The target was the general odorant-binding protein from Chrysopinae.

Target sequence: MMKYSIINLLICIIFIFNNAENSTANVAMLMEWGQGLMAMTQKFTNAKNECFNMGKIAPAELQSIDFTQIFSRNQKCYLACIYKLAGVMHLGRFNPDGFIQMIPEETLRLDKTGILQRFKSFSARCNAAINQQFSAGNASDECDIAGLIAKCFKQQGNSPLSQHG

Starting antibody Fv, numbered sequentially along each chain: VH: QVQLQQSGAELARPGASVKLSCKASGYNFSNNDIQWLKQRPGQGLEWIGAIFVSDGETKFTQKFKDKATLTADKSSTTAYMQLSSLASEDSAVYYCARVSVKYDAFDYWGQGTTLTVSS VL: QAVVTQESALTTSPGETVTLTCRSSTGAVRYGSYLNWVQEKPDHLFTGLIGGFNKRVPGVPARFSGSLIGDKAALIITGAQTEDEAIYFCALLLLSTFVFGGGTKLTVL

Computed backbone of the complex, before any changes:
């Protein structure tokens, strides 16, 4: 099992459920969000497999991916391939709507808790931070941008203080 | 089928403005870009700029920064280019195109819109 | 300010291998430049051939390939055919903007 794809997906899951303001969400709403997350998982799994089959990363280097550590260049470029195929990145630019657009329309229509709007705001903050790093010369290509996307979503998904914003 | 359908030919006078359209279909417009190019008779392609539809961010060749304005409407899947302060050198065929996510290629092109600027 | 330079014209014969080149004024062509090759046939028919350095667009014949030769990008047509007579543009993403070359007119006699 490739750790990084699961961790990105878990961050999205944690963000969605941690930002649910209404703890009385009915079973149908929870089931629909589960189906949306499964659809996102499938899109990431397909992209991951295609990028691996294109030789974008060696098996040993793939198994060493750890989002708590600094990514190697090859790991960043593998992430870039995945994000491009999943619609999260295009021409070295983060698509701030890319993660949400993997969620089925039916699931999006059920969001009465404001989770979608908070996720959009979070994605917009990530986009601004990434563009700022690029302008400062701290990212030079799509591989660096992919690493920044992964780190931004990990940081915000794990911080209780950033969830209050 | 991916298609980019451009608006019809335009005739304008110097100093006027014109708004050209590019209707996209057959793909996820909101996750992509629209690129705009200019070709004068007997000359090569000149890149004007691009709009990244997801966030509306635009980029331009310096020559066109004050000449062209790019917008996109996600609900109608249509991109627009407005050209202002028209002059005779703006007479050209204008193309929209996209860069594919998978192949990083200008894989689909509009049919072109001819603009004639005459007094 | 960046300039992309191509041969203005080349002539080849059916069955021959021909190489078109693409040079950047900013230095050696690099993978991150999103190298593109675009074909223009009569009546302004544009077809994307190659993107991302060497990724062939679906439906483009296998005789078209992209490569680097020294500091330049190259489009190689292995076994040119008469229908390959066209104008070929290269494009590079330089400083967040695409820059197109002047185009190479390929004649196949």
């Amino acid at each position: 099992m490739m750790k990084y794809s699961i961790i990105n997906l878990l961050i999205c899951i944690i963000f969605i459920f941690n930002n649910a303001e209404n703890s009385t969400a009915n079973v149908a709403m929870l089931m629909e969000w589960g189906q949306g997350l499964m659809a996102m998982t499938q899109k990431f799994t397909n992209a991951k497999n295609e990028c691996f089959n294109m030789g974008k990363i060696a098996p040993a280097e793939l198994q060493s991916i750890d989002f708590t550590q600094i990514f190697s260049r090859n790991q960043k470029c593998y992430l870039a391939c995945i994000y491009k195929l999943a619609g999260v990145m295009h021409l070295g630019r983060f698509n701030p709507d890319g993660f949400i657009q993997m969620i089925p329309e039916e699931t999006l229509r059920l969001d009465k808790t404001g989770i979608l709007q908070r996720f959009k705001s979070f994605s917009a903050r990530c986009n601004a931070a990434i563009n700022q790093q690029f302008s400062a010369g701290n990212a030079s290509d799509e591989c660096d941008i992919a690493g920044l996307i992964a780190k931004c979503f990990k940081q915000q998904g794990n911080s209780p203080l950033s969830q209050h914003g | 089928q991916v298609q980019l359908q451009q608006s019809g030919a335009e005739l304008a006078r110097p100093g006027a403005s014109v708004k050209l359209s590019c209707k996209a279909s057959g793909y996820n417009f909101s996750n992509n870009d629209i690129q705009w190019l200019k070709q004068r008779p007997g000359q090569g392609l000149e890149w004007i700029g691009a709009i990244f539809v997801s966030d509306g961010e635009t980029k331009f060749t310096q020559k066109f920064k004050d000449k062209a304005t790019l917008t996109a409407d996600k609900s109608s899947t249509t991109a627009y280019m407005q050209l202002s302060s028209l002059a005779s050198e703006d007479s050209a065929v204008y193309y929209c195109a996209r860069v594919s996510v998978k192949y990083d290629a200008f894989d689909y092109w509009g049919q072109g819109t001819t603009l004639t600027v005459s007094s | 300010q960046a300039v992309v330079t191509q041969e203005s014209a080349l002539t080849t014969s059916p069955g021959e291998t021909v190489t078109l080149t693409c040079r950047s004024s900013t230095g050696a062509v690099r993978y991150g430049s999103y190298l593109n090759w675009v074909q223009e046939k009569p009546d302004h028919l544009f077809t994307g051939l190659i993107g991302g350095f060497n990724k062939r667009v679906p439906g483009v014949p296998a005789r078209f390939s992209g490569s680097l030769i020294g500091d330049k990008a190259a489009l190689i047509i292995t076994g040119a055919q008469t229908e390959d007579e066209a104008i070929y543009f290269c494009a590079l993403l330089l400083l967040s903007t695409f820059v197109f070359g002047g185009g190479t007119k390929l004649t196949v006699l």

All structures and outcomes described here were predicted computationally, and none was measured.

The first variant combined heavy-chain F52W in CDR-H2 with light-chain Y34F in CDR-L1. Neither original residue had assignable contacts, because the starting design could not be placed reliably on the target. The variant was inferior by the score. Its placement was also uncertain, leaving no structural explanation, and both edits were discarded.

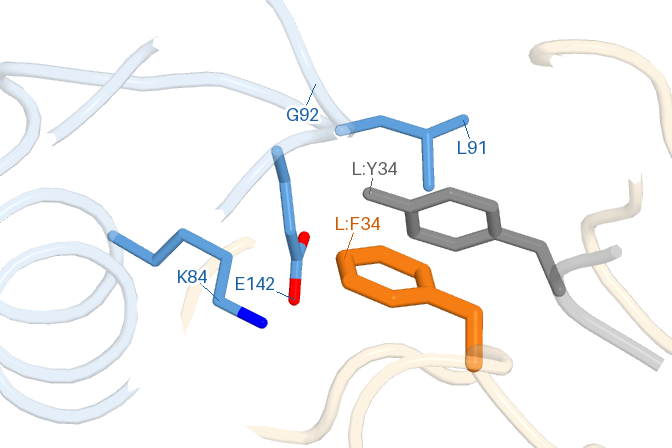
Light-chain Y34F near target K84, L91, G92 and E142, with the old side chain in gray, the new one in orange and target residues in blue. Only one of the repeated predictions is pictured each time, with dashes for its possible hydrogen bonds; the discussion ignores those that don't recur across predictions.

Heavy-chain V101G in CDR-H3 was next paired with light-chain F98L in CDR-L3, again at positions with no defined contacts. The pair was predicted to be deleterious. Both edits removed hydrophobic bulk, but no reliable binding mode emerged to show whether that mattered. The starting design was kept.

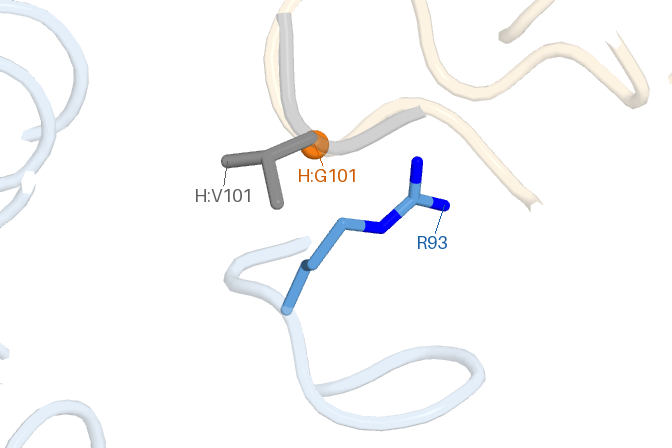
Heavy-chain V101G near target R93, with the old binder superposed on the new pose.

Heavy-chain D104R reversed the charge of a CDR-H3 residue whose contacts were likewise unknown. Predicted binding was improved, and this variant became the best design so far. The Fv now adopted a defined pose, in which the arginine only grazed target K84 and L85. So little contact did not explain the gain, although removing the aspartate or adding the arginine may have favored a suitable loop conformation.

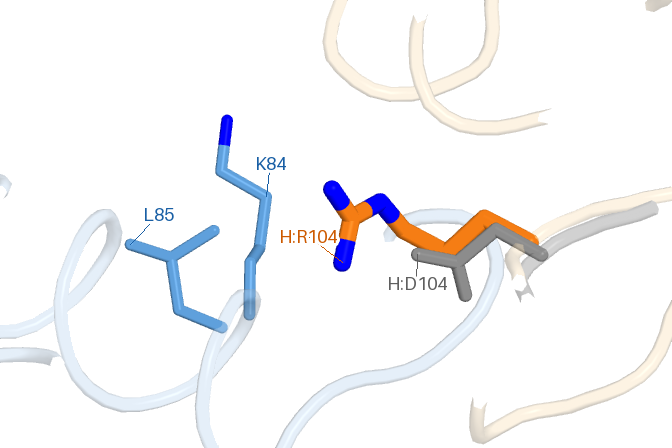
Heavy-chain D104R near target K84 and L85, with the old binder superposed on the new pose.

Light-chain L93A shortened a CDR-L3 leucine that rested against L91, in a loop of the target. Predicted affinity decreased sharply. The complex lost its defined pose, suggesting that contact between the two leucines was an important hydrophobic anchor that a methyl group could not supply. The leucine was retained.

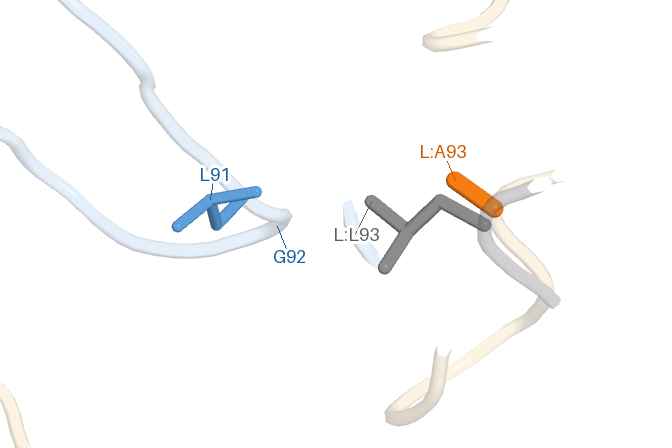
Light-chain L93A near target L91 and G92, with the variant superposed on the earlier design's pose.

Heavy-chain E57F replaced a CDR-H2 glutamate that lay against target R93 and formed a salt bridge with it. The variant was superior by the score and was carried forward. The phenylalanine kept the packing on R93 without the salt bridge, while heavy-chain K59 gained a hydrogen bond to the backbone of target L91. An aromatic ring can lie along an arginine side chain and costs less to desolvate than a carboxylate, which may have outweighed the lost charge pair.

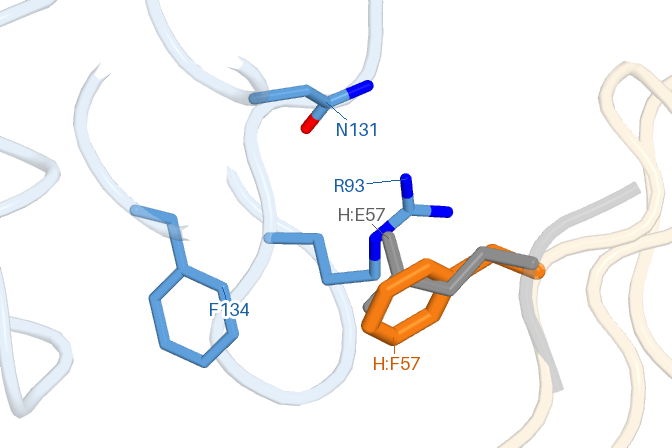
Heavy-chain E57F near target R93, N131 and F134.

Light-chain Y34F was then tested alone. In the best design so far, this tyrosine contacted target K84 and L91 and was hydrogen-bonded to the L91 backbone. The edit was predicted to be strongly deleterious and was rejected. The model could no longer position the Fv with confidence. Since phenylalanine lacks only the hydroxyl, the hydrogen bond probably helped hold the binder against this loop.

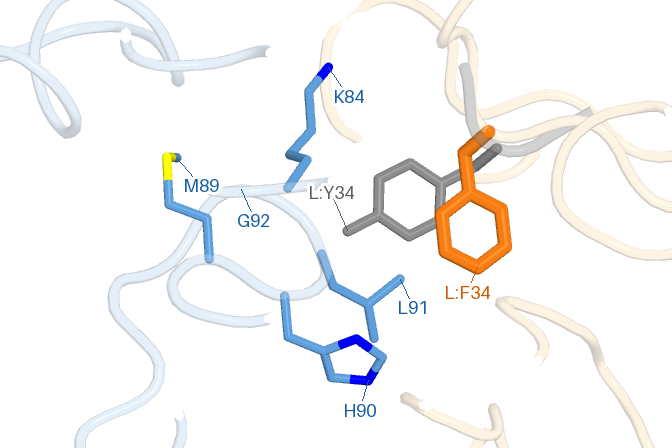
Light-chain Y34F near target K84, M89, H90, L91 and G92, with the variant superposed on the earlier design's pose.

Light-chain Y34M put a flexible, nonpolar side chain in place of the same tyrosine, the partner of target K84 and L91. Predicted binding was greatly reduced, and the tyrosine stayed. Again no dependable pose was found. Methionine offered neither the ring nor the hydroxyl, supporting the view that hydrophobicity alone was insufficient here.

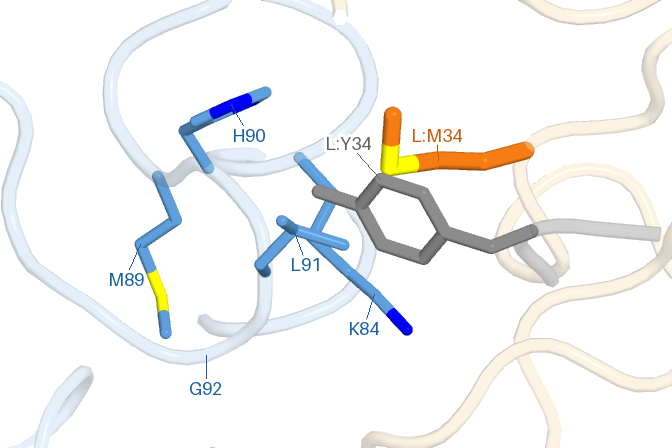
Light-chain Y34M near target K84, M89, H90, L91 and G92.

Heavy-chain N31S in CDR-H1 was introduced together with light-chain L94V in CDR-L3. The asparagine had only brushed target D97, and the leucine had no persistent contact with the target. Predicted affinity increased, and both edits were kept. The serine sat against D97 and hydrogen-bonded to it, the valine made no lasting contact, and the bond from heavy-chain K59 to the target backbone disappeared. A short hydroxyl donor suits a nearby carboxylate, making the serine a plausible contributor, but the two edits were not tested separately.

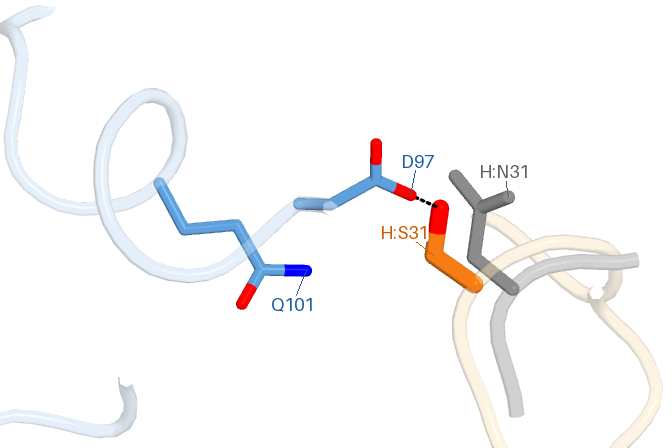
Heavy-chain N31S near target D97 and Q101.

Light-chain G32D added an acidic side chain at a CDR-L1 position that had made no stable target contact. This edit was predicted to be beneficial and joined the best design so far. The aspartate formed salt bridges with target K56 and K84, packed against C81 and K84, and made a backbone hydrogen bond with K84. Pairing with two lysines probably outweighed the proximity of the acidic target residue E142. Nearby, light-chain Y31 lost its contact with target K56, and light-chain R30 came close to that lysine, a potentially repulsive arrangement.

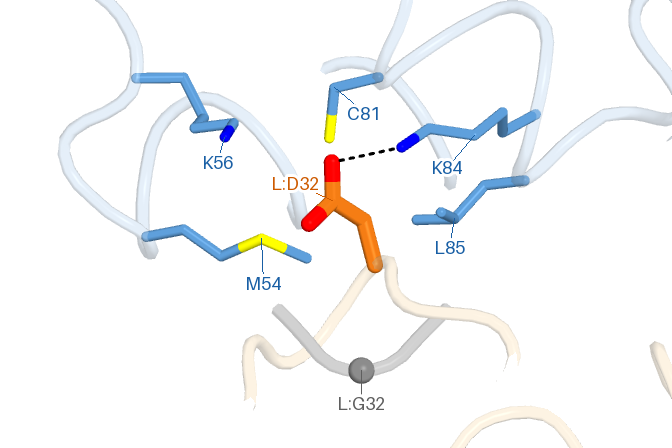
Light-chain G32D near target M54, K56, C81, K84 and L85, with the old binder superposed on the new pose.

Light-chain D32W and Y34E were made together. The aspartate had bridged target K56 and K84, while the tyrosine had contacted K84, H90 and L91 and bonded to the L91 backbone. The combination was inferior by the score and was dropped. The tryptophan lay against K56 and kept the backbone hydrogen bond with K84, the glutamate formed a salt bridge with K84, and light-chain R30 was no longer close to K56. The single new salt bridge apparently could not make up for the two lost ones and the tyrosine's hold on the target loop.

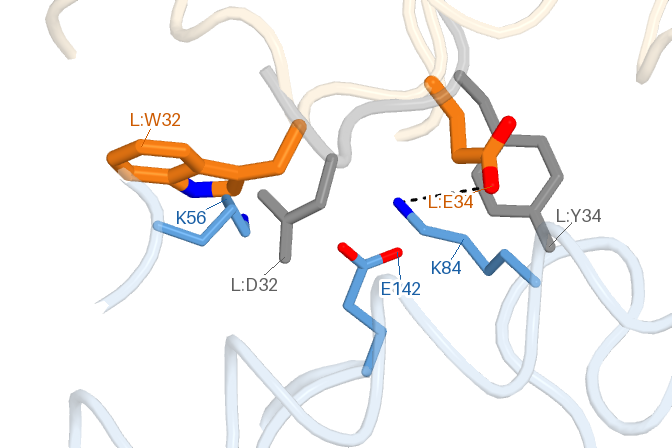
Light-chain D32W and Y34E near target K56, K84 and E142, with the old binder superposed on the new pose.

Light-chain Y34E was also tested by itself, replacing the tyrosine that touched target K84, H90 and L91. Predicted binding was reduced, so the edit was not adopted. The glutamate packed only against K84, this time without a salt bridge, and the separation of light-chain R30 from target K56 did not compensate. Like phenylalanine and methionine, glutamate lacked a hydroxyl to donate to the L91 backbone, although the contacts did not explain why its penalty was milder.

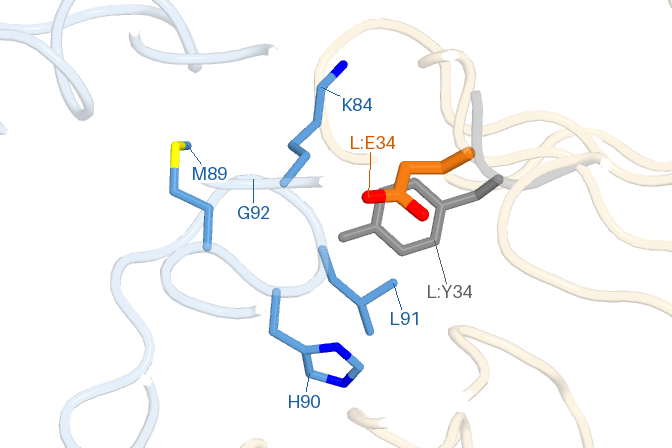
Light-chain Y34E near target K84, M89, H90, L91 and G92.

Heavy-chain R104T substituted a short polar residue for the arginine at the edge of target K84 and L85. Predicted affinity decreased, and the arginine was retained. The threonine made no sustained target contact, and packing was lost elsewhere, between heavy-chain D33 and target L91 and between light-chain D32 and target C81. With both aspartate and threonine inferior, the arginine may have acted indirectly by supporting the surrounding loops.

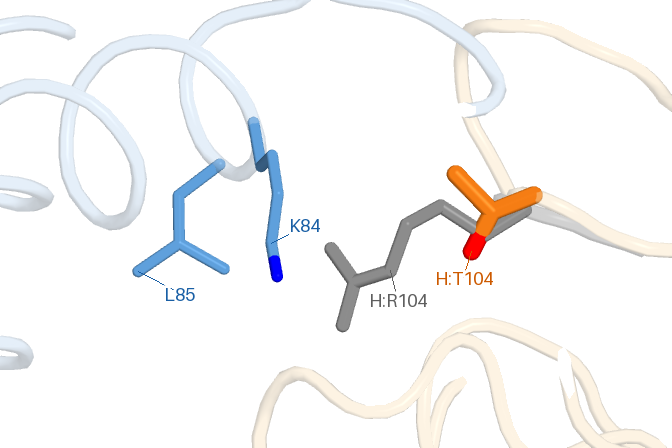
Heavy-chain R104T near target K84 and L85.

Heavy-chain F52I replaced a CDR-H2 ring that lay against target L91 and R93. The edit was predicted to be deleterious and was set aside. Isoleucine made only marginal contact with either residue, probably because its shorter, branched side chain could not span the same surface. Tryptophan had not helped either, but it had been tested only alongside light-chain Y34F.

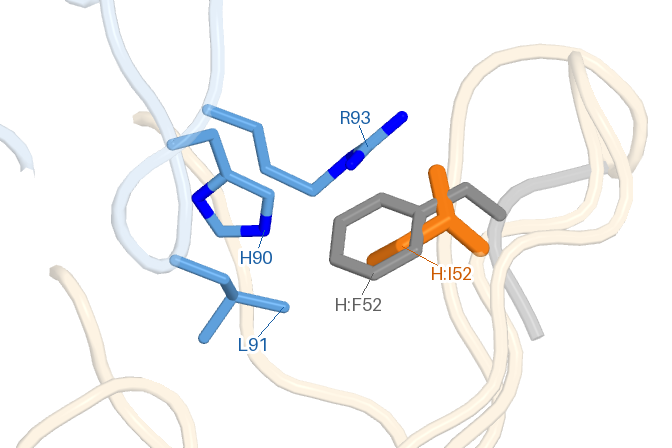
Heavy-chain F52I near target H90, L91 and R93.

Light-chain R30Q and Y31K altered adjacent CDR-L1 residues. The arginine had been close to the like-charged target K56, and the tyrosine had rested on target M54. The pair was superior by the score, giving a new best design so far. The glutamine lightly touched K56, and the lysine preserved the contact with M54, presumably through its aliphatic portion. Relief of repulsion near K56 was a plausible cause, though the contribution of each edit remained unresolved.

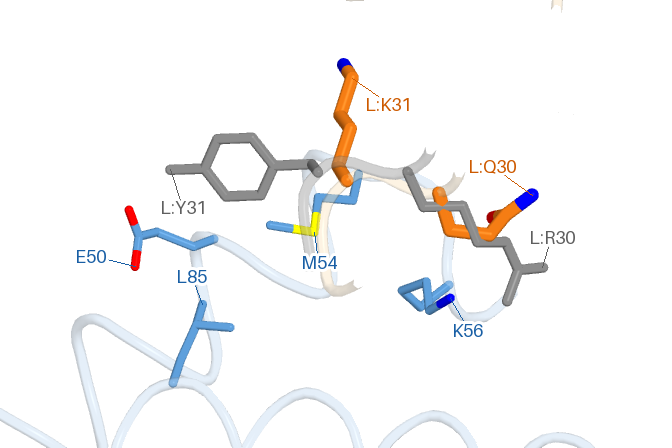
Light-chain R30Q and Y31K near target E50, M54, K56 and L85.

Light-chain D32L exchanged the aspartate for a nonpolar residue of similar size. The aspartate had contacted target M54, C81 and K84 and formed salt bridges with K56 and K84. Predicted binding was reduced, and the edit was rejected. The leucine packed against M54, K56, C81 and L85 and kept the backbone hydrogen bond with K84, while light-chain Y34 regained contact with target H90. Both salt bridges were lost, however, suggesting that charge mattered more here than added packing.

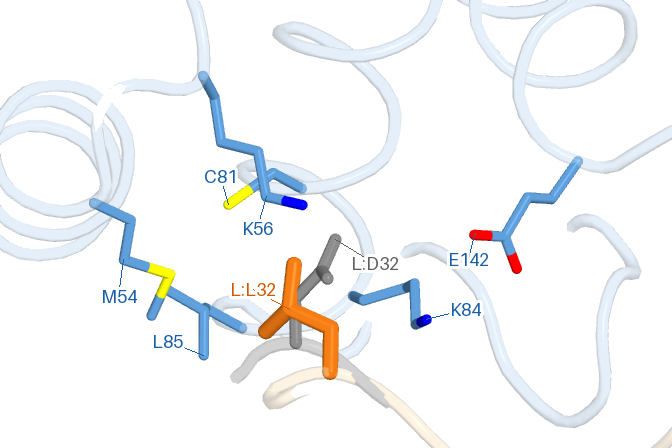
Light-chain D32L near target M54, K56, C81, K84, L85 and E142.

The best design overall carried heavy-chain N31S, E57F and D104R and light-chain R30Q, Y31K, G32D and L94V. It was far superior to the starting design by the score, and its interface was predicted with confidence.

Final sequence: VH: QVQLQQSGAELARPGASVKLSCKASGYNFSSNDIQWLKQRPGQGLEWIGAIFVSDGFTKFTQKFKDKATLTADKSSTTAYMQLSSLASEDSAVYYCARVSVKYRAFDYWGQGTTLTVSS VL: QAVVTQESALTTSPGETVTLTCRSSTGAVQKDSYLNWVQEKPDHLFTGLIGGFNKRVPGVPARFSGSLIGDKAALIITGAQTEDEAIYFCALLVLSTFVFGGGTKLTVL

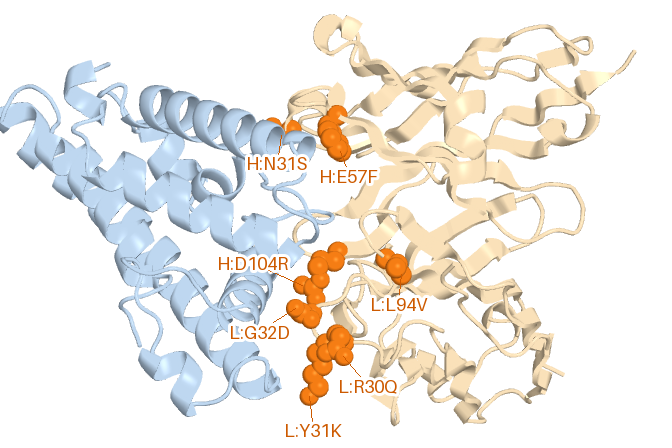
The final complex, with the target in pale blue, the binder in pale orange and side chains that differ from the start as orange spheres.

Overall, the predictions favored a binder that enclosed target L91 in hydrophobic side chains, including light-chain L93 and F98 and heavy-chain F52 and V99, with light-chain Y34 supplying both a ring and a hydrogen bond to the L91 backbone. Heavy-chain D33, V99 and V101 engaged the neighboring target H90. Target R93 was suited by aromatic residues at heavy-chain positions 52 and 57, the latter also reaching target F134, together with a salt bridge from heavy-chain D55, which was never varied. Target K56 and K84 favored an aspartate at light-chain position 32, and arginine was preferred at heavy-chain position 104 despite little direct contact. Less certainly, a small hydrogen-bond donor at heavy-chain position 31 suited target D97, and a neutral residue at light-chain position 30 suited target K56. The changes to avoid, according to the predictions, were replacing light-chain Y34, shrinking the side chains around target L91, and trading the carboxylate at light-chain position 32 for hydrophobic bulk.